Nanobody design against a ScaI family restriction endonuclease

The target was a bacterial ScaI family restriction endonuclease, possibly a single domain of it. The site comprised the helices and connecting loop between target Ile22 and Ala38, the stretch from Arg77 to Trp85, and Phe100 and Tyr104.

All structures and binding effects here are computed estimates that experiments would have to confirm.

That site needed a partner, and the starting point was a nanobody. Numbering runs sequentially along each chain, and substitutions always refer to the binder.
Target sequence: MLTSPYRGYQEHEWSAITRQLIEEFPLSSEVIISTVEAAWEDLYSSSFGDFRLQIGRDIFLPAQAIGVILERLIAVRLAHQNSGWRGSQTKPEKDIVCTFNERYSFEIKTSSSKNSFYGNRSTGYRSDNRLKSRTGYYLIINYKLPKEDDLERKIWKIRFGWIDDEDWIGQNKPTGQQASIGTKKAGLKLVTLKSSQ
Starting nanobody: EVQLQASGGGFVQPGGSLRLSCAASGSISSFDGVGWFRQAPGKEREFVSAIKASSSGISYYADSVKGRFTISRDNSKNTVYLQMNSLRAEDTATYYCAPFATSYSSGGYNYWGQGTQVTVSS

Modelled complex:
Amino acid sequence: MLTSPYRGYQEHEWSAITRQLIEEFPLSSEVIISTVEAAWEDLYSSSFGDFRLQIGRDIFLPAQAIGVILERLIAVRLAHQNSGWRGSQTKPEKDIVCTFNERYSFEIKTSSSKNSFYGNRSTGYRSDNRLKSRTGYYLIINYKLPKEDDLERKIWKIRFGWIDDEDWIGQNKPTGQQASIGTKKAGLKLVTLKSSQ
Amino acid sequence: EVQLQASGGGFVQPGGSLRLSCAASGSISSFDGVGWFRQAPGKEREFVSAIKASSSGISYYADSVKGRFTISRDNSKNTVYLQMNSLRAEDTATYYCAPFATSYSSGGYNYWGQGTQVTVSS
């Protein structure tokens, strides 16, 4: 059971709590940043087959596909570099599992927008069938993807912090729309580890 | 390439104490943290303790050793220590130190090295 670090505190105290969470986290901000950046470079420096085709030069994938690849590369790099971490092995697990304390396991959310990020609607909309905890640490990565007419790519922002289940707000419509969190709450519960212009 | 080498194991009676050392071949500050792990025969390797490299020195312990083991770091000697007190038979294992939180790895399969044997027996 994951107890919120914000429980019993007023909203004006949350930024200080967030900074302490980052201090306490077993992976330093520098390790998180460098792992994300190295995984990003792995993605774009890899090649496929006899024609040596490359993502971002010859192959232009949708943002969701890039996000899945990036998430997996981050997980593998952490596991190779650190003995207390691994990627998910079963569906209920977080994307990155901390093997010595489940509290430090975290989700990865990626987006090709400059600032926005989303959770799954079933995780953000309260219903009878919740399958996976939405409370815990989150690594948020916003990036610019290359296109055929603009090959520039970069990571806009890397954020890290704790998001509680009740922070996720579903959309007003009953369709399978994604959940989000409010801009003010994101600013209080997430720390920007790195950003670029 | 910076490597970590565990040492200081031995035989000890139940209730006794032992201090393990984890020495780095280069500056220990090249690692964001160092962890201790142990493996008894027929069991999987398990986490014991870890310490962050930051000046805060935040430490982490497995429940089974909390209150008995203390991890510490001496940057001037490029060494992390594990002070093991009130040792029990179930602490018998080969103890390994490894990077806890680092952005680099050139060979993940060799992080564990040889380890150092701790045997707690009357």
């Amino acid at each position: 059971m994951l107890t919120s670090p914000y429980r019993g505190y007023q909203e004006h105290e949350w930024s200080a709590i967030t900074r302490q969470l980052i201090e306490e986290f077993p992976l330093s901000s520098e390790v998180i940043i460098s792992t994300v950046e190295a995984a990003w470079e792995d993605l774009y420096s890899s090649s496929f087959g006899d024609f040596r085709l490359q993502i971002g030069r010859d192959i232009f994938l949708p943002a969701q596909a890039i996000g899945v690849i990036l998430e997996r590369l981050i997980a593998v790099r952490l596991a190779h570099q650190n003995s207390g971490w691994r990627g998910s092995q079963t569906k209920p697990e977080k994307d990155i599992v901390c093997t010595f304390n489940e509290r430090y396991s975290f989700e990865i959310k990626t987006s090709s927008s400059k600032n926005s990020f989303y959770g799954n609607r079933s995780t953000g909309y309260r219903s009878d069938n919740r399958l996976k905890s939405r409370t815990g640490y989150y690594l948020i990565i916003n990036y610019k993807l290359p296109k055929e007419d603009d090959l520039e790519r970069k990571i806009w922002k890397i954020r890290f912090g704790w998001i509680d289940d009740e922070d996720w707000i579903g959309q007003n419509k009953p369709t399978g729309q994604q959940a989000s969190i409010g801009t003010k709450k994101a600013g209080l519960k997430l720390v920007t580890l790195k950003s670029s212009q | 390439e910076v490597q970590l080498q565990a040492s200081g194991g031995g035989f000890v009676q139940p209730g006794g104490s032992l201090r393990l050392s984890c020495a780095a071949s280069g500056s220990i500050s090249s690692f964001d943290g160092v962890g201790w792990f142990r493996q008894a025969p027929g069991k999987e390797r398990e986490f014991v303790s870890a310490i962050k490299a930051s000046s805060s020195g935040i430490s982490y312990y497995a429940d089974s050793v909390k209150g008995r083991f203390t991890i510490s770091r001496d940057n001037s000697k490029n060494t992390v220590y594990l002070q093991m007190n009130s040792l029990r038979a179930e602490d018998t294992a080969t103890y390994y130190c490894a990077p806890f939180a680092t952005s680099y790895s050139s060979g993940g399969y060799n992080y564990w090295g040889q380890g150092t044997q701790v045997t707690v027996s009357s």
Each variant was compared with the baseline, the best design up to that point.

The first variant combined P99A and S103N in CDR3. Pro99 had grazed target Gln81 and Asn82, while Ser103 hydrogen-bonded to target Ser34 and, through its backbone, Gln81. Predicted binding was reduced. No reliable pose emerged, though losing proline's rigidity may have loosened the loop.

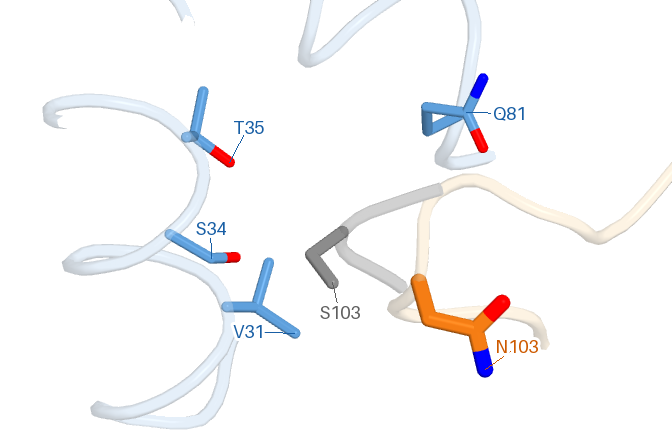
S103N near target Val31, Ser34 and Gln81, with the old side chain gray, the new one orange and target residues blue. Here and below, any dashes link polar atoms that lie close in one sampled model; some don't hold up in repeat predictions, and the text doesn't count them.

A98K, P99N and S105Q also altered CDR3. Ala98 had no steady contact, Pro99 lay at the edge of target Gln81 and Asn82, and Ser105 brushed Gln81. The variant ranked worse. Its placement was uncertain, but the loss of proline again suggested an effect on loop shape.

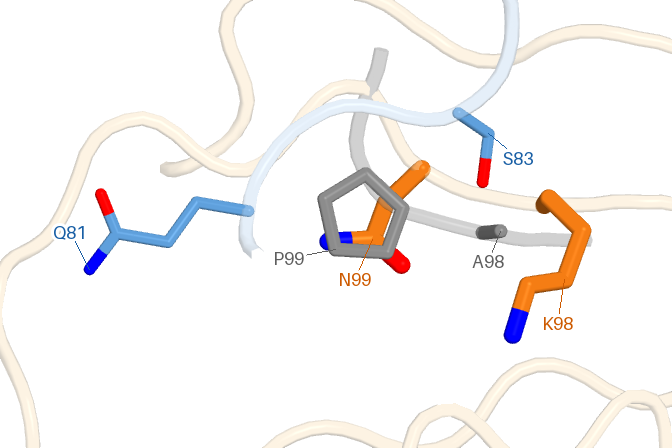
P99N and A98K near target Gln81 and Ser83.

T102I and Y111P replaced a CDR3 threonine that lightly touched target Val31, Gln81 and Asn82, and a tyrosine without steady contacts. Predicted affinity decreased. The pose was unresolved; proline may have distorted the loop's base, or isoleucine may have suited its polar neighbours poorly.

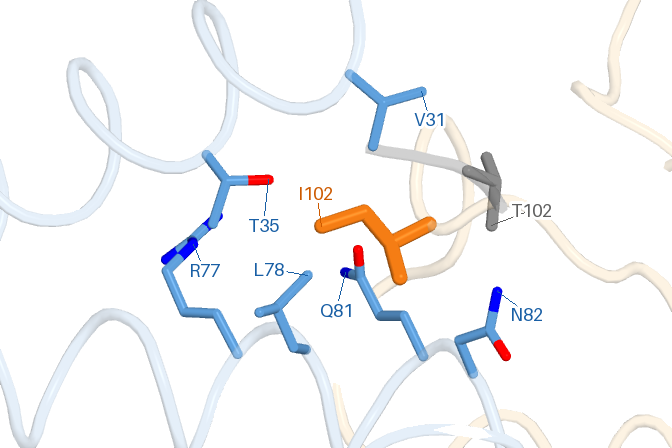
T102I among target Val31, Gln81 and Asn82.

G33A in CDR1 and A53L in CDR2 changed residues without steady contacts, while A101G changed a CDR3 residue that rested on target Leu27 and made a backbone hydrogen bond to Asn82. Predicted binding was essentially unchanged, and the baseline stayed. Without a dependable pose, tolerance could not be distinguished from offsetting effects.

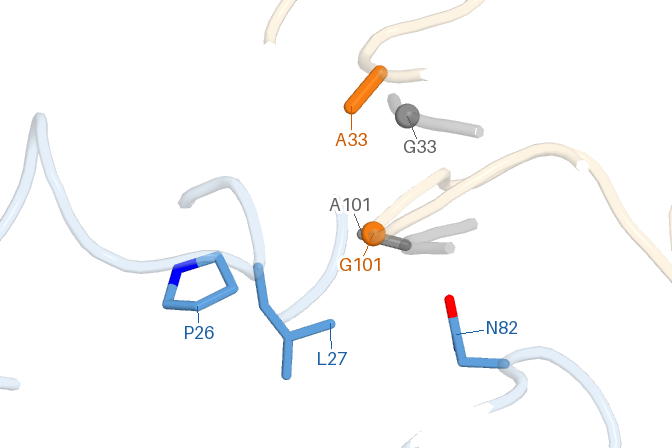
A101G and G33A near target Pro26, Leu27 and Asn82.

D32W, S56I and G108F spanned all three CDRs. Asp32 had hydrogen-bonded to target Ser28 and leaned on Val31, Ser56 skimmed Glu23, and Gly108 had no steady partner. The predicted effect was negative. No clear pose resulted, but tryptophan could not have reproduced the carboxylate's hydrogen bond, one possible cost among three bulky additions.

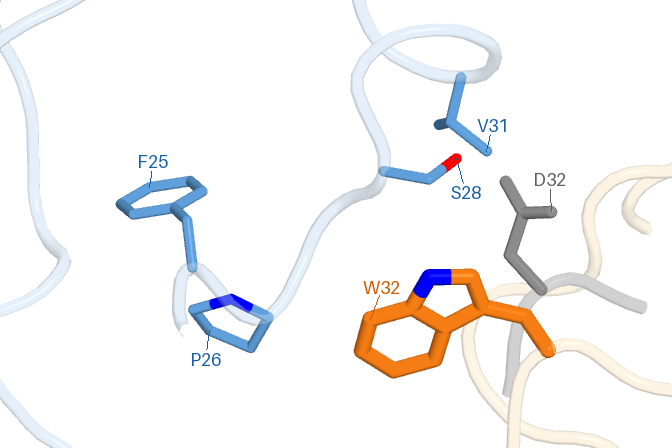
D32W beside target Ser28 and Val31.

S56D alone changed the CDR2 serine at the fringe of target Glu23. It was expected to reduce affinity. Although the complex could not be modelled with confidence, repulsion from target Glu23 and Glu24 was a plausible cause.

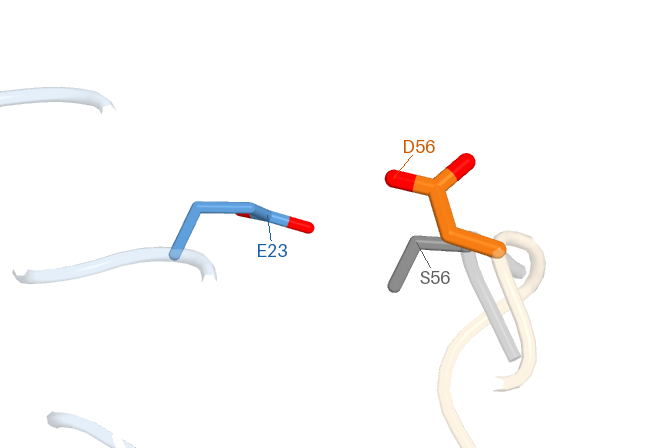
S56D beside target Glu23.

T102K, S103Y and Y109R came together in CDR3. Thr102 had only glancing contacts, Ser103 bonded to target Ser34 and Gln81, and Tyr109 had no steady partner. Predicted binding was improved, and this became the baseline. Lys102 made a backbone hydrogen bond to target Asn82, Tyr103 lay against Ser34, and Arg109 against His80. Broader contact with both helices may have outweighed the serine's lost bonds, though no single substitution could be credited.

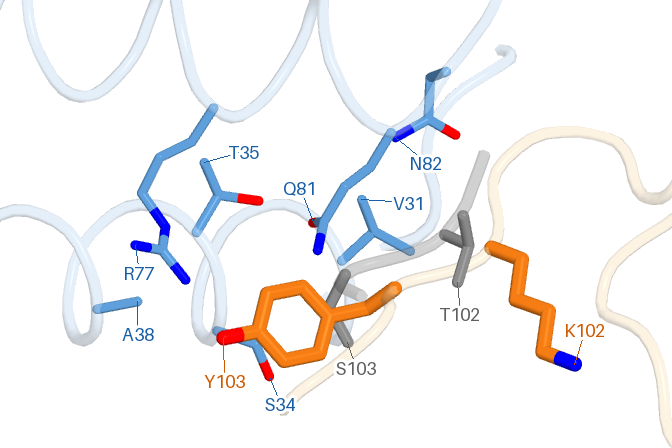
S103Y and T102K near target Val31, Ser34, Gln81 and Asn82.

K52L was paired with A101N. Lys52 in CDR2 had hydrogen-bonded to the backbone of target Glu23 and Phe25, and Ala101 sat against Leu27 with its backbone bonded to Asn82. Predicted affinity decreased sharply, with no reliable pose. Leucine cannot donate lysine's side-chain hydrogen bonds, and asparagine may have been too large or polar beside target Leu27.

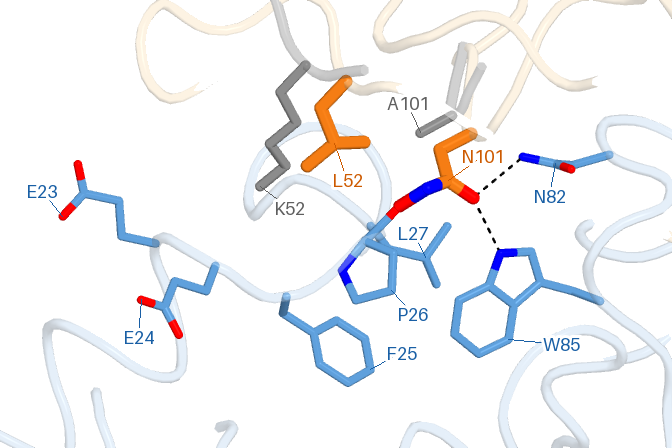
A101N and K52L near target Glu23, Phe25, Leu27 and Asn82.

G33Q changed the noncontacting CDR1 glycine, while K102T and R109Y restored starting residues where lysine's backbone had bonded to target Asn82 and arginine had met His80. The variant ranked far worse, and its pose was uncertain. The reversions may have undone the earlier gain, or glutamine may have fitted poorly.

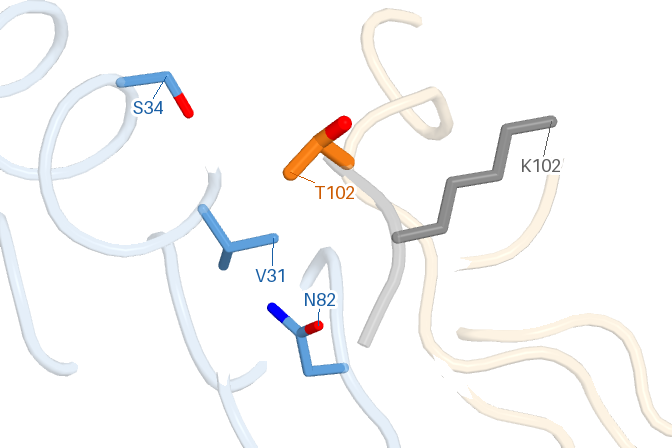
K102T near target Val31, Ser34 and Asn82.

I58M and F100L exchanged hydrophobic residues. Ile58 in CDR2 had covered target Glu23 and Glu24, and the binder's Phe100 in CDR3 had contacted target Pro26 and Phe100. Predicted binding was about the same, so neither was kept. Met58 retained only target Glu24, and Leu100 only target Phe100. Meanwhile Asp32 engaged target Ser28 more fully and Pro99 formed a backbone bond with Ser83, perhaps balancing the losses.

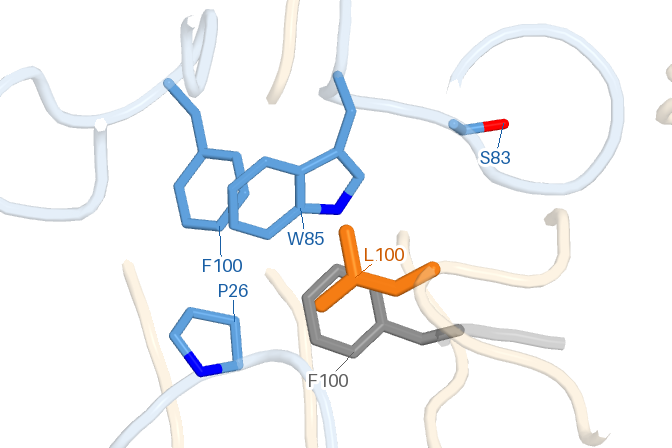
F100L among target Pro26, Ser83, Trp85 and Phe100.

Y104F removed the hydroxyl from a CDR3 tyrosine that lay against target Gln81 and bonded to it through its backbone. The predicted effect was strongly negative, and no dependable pose remained. The earlier contacts did not explain this, since phenylalanine keeps both ring and backbone; the hydroxyl may have supported the loop's conformation.

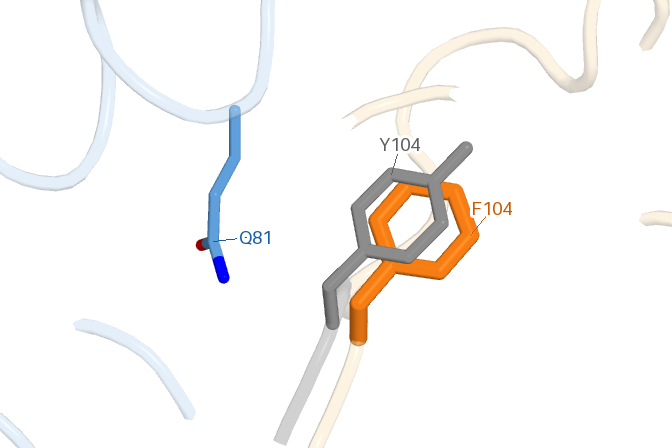
Y104F beside target Gln81.

A101F, S105T and G107F enlarged three CDR3 residues. Ala101 had contacted target Leu27 and Asn82, while Ser105 and Gly107 just reached Gln81. The combination was expected to reduce affinity greatly. The binding geometry was unclear, but either aromatic ring could have crowded the interface.

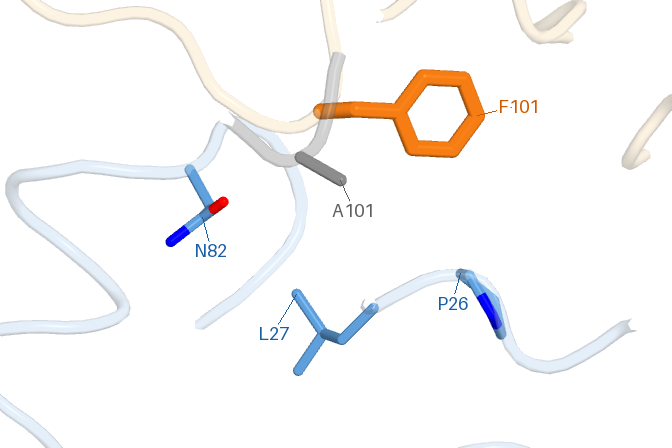
A101F near target Pro26, Leu27 and Asn82.

K52S, K102A and G107L replaced the lysine bonded to target Glu23 and Phe25, the lysine whose backbone met Asn82, and the glycine near Gln81. Predicted binding was much reduced, without a trustworthy pose. Serine was probably too short to replace the bonds of Lys52, although the other substitutions may have contributed.

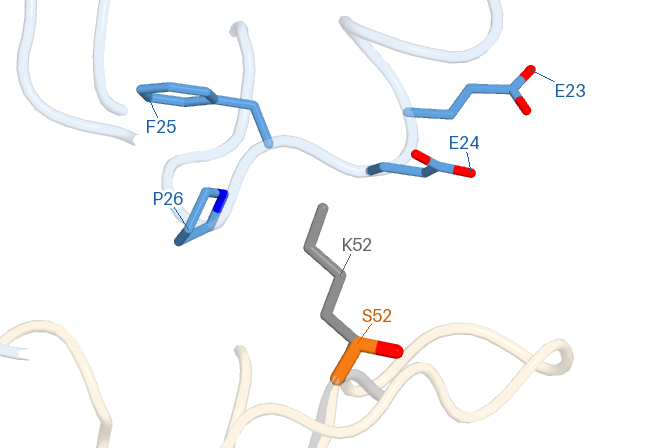
K52S overlaid on the baseline pose, near target Glu23 and Phe25.

K52L and R109K changed the lysine bonded to the target's backbone and the arginine resting on target His80. The variant ranked far worse and could not be placed reliably. Position 109 kept its charge, and every replacement of Lys52 had accompanied a large predicted loss, so that lysine was the likelier cause, though it was never changed alone.

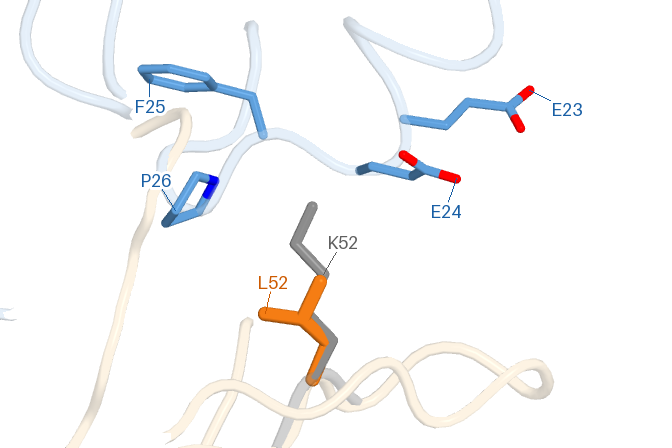
K52L overlaid on the baseline pose, near target Glu23 and Phe25.

A53L and F100L changed the noncontacting CDR2 alanine and the ring lying on target Pro26 and Phe100. Predicted affinity increased, and both entered the baseline. Leu53 still made no steady contact. Leu100 kept target Phe100, gave up Pro26 and gained a backbone bond to Trp85. Asp32, Pro99 and Asn110 bonded to the backbone of target Ser28, Ser83 and His80, respectively, while Ala101 lost its bond to Asn82. The smaller leucine may have let CDR3 settle closer, but each substitution had also appeared in a neutral variant, so neither earned sole credit.

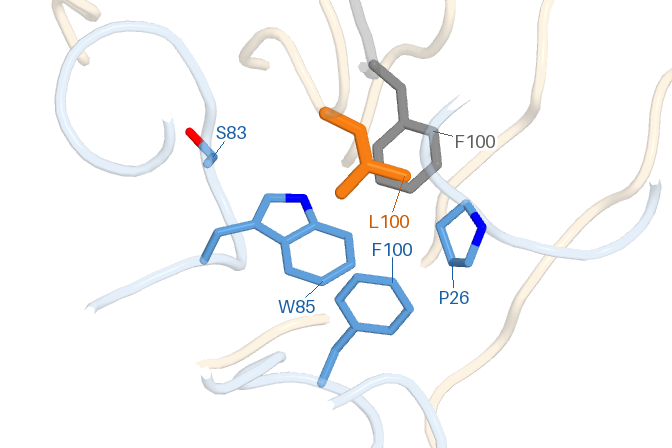
F100L near target Pro26, Ser83, Trp85 and Phe100.

G33V alone gave a side chain to the CDR1 glycine, which had no steady contact. Predicted binding was greatly improved, and the substitution was kept. Val33 packed against target Pro26, Asp32 against Ser28, and Ala101 against Leu27 and Val31. Valine probably filled space beside the proline, perhaps opened by F100L. Alanine may have been too small and glutamine too long or polar, though both were tried in other backgrounds with other substitutions.

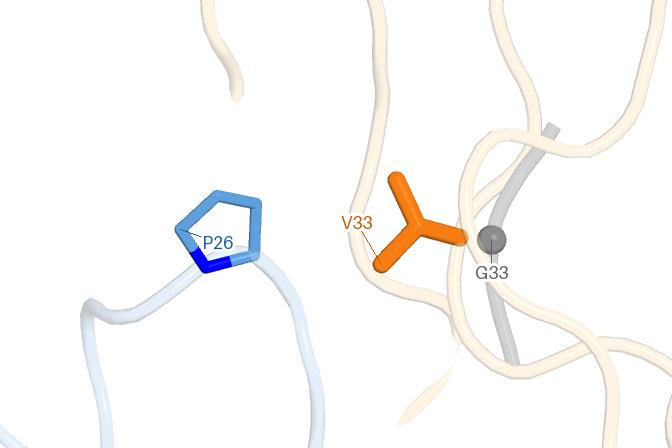
G33V beside target Pro26.

The best design carried G33V, A53L, F100L, T102K, S103Y and Y109R. It ranked far better than the start, with a confidently predicted interface.

Final nanobody: EVQLQASGGGFVQPGGSLRLSCAASGSISSFDVVGWFRQAPGKEREFVSAIKLSSSGISYYADSVKGRFTISRDNSKNTVYLQMNSLRAEDTATYYCAPLAKYYSSGGRNYWGQGTQVTVSS

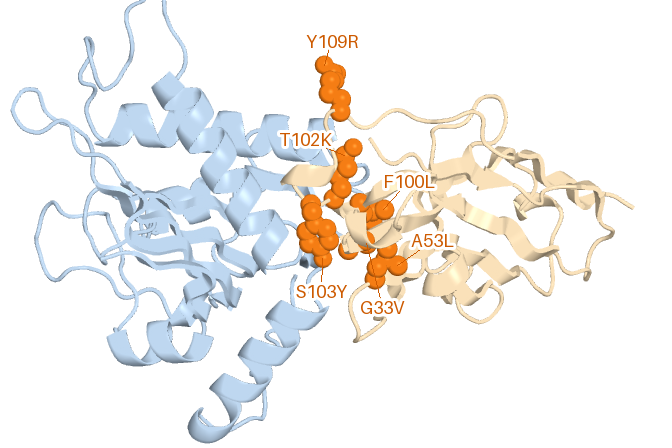
The final complex, with the target pale blue, the binder pale orange and side chains differing from the start shown as orange spheres.

The predictions favored a hydrophobic centre, with compact binder Val33 on target Pro26, small Ala101 on Leu27 and Val31, and Leu100 on target Phe100. The binder's framework supported this through Phe47 and Tyr60 on target Phe100, and Phe37 and Trp112 on Ser83. Around that centre, they favored a long hydrogen-bond donor at binder position 52 for the backbone of target Glu23 and Phe25, and an acceptor, Asp32, for Ser28.

In CDR3, the preferred arrangement let the backbone at positions 99 to 102 and 110 bond along the target's His80 to Trp85 stretch, with Lys102 on target Gln81 and Arg109 on His80. Binder Tyr103 finally lay on target Glu30 and Val31, and binder Tyr104 on Ser34 and Ala38. The clearest things to avoid were an acidic residue at binder position 56 and loss of the binder's Tyr104 hydroxyl. Evidence from combined substitutions also argued against replacing Lys52 or Pro99, or enlarging positions 101 and 107.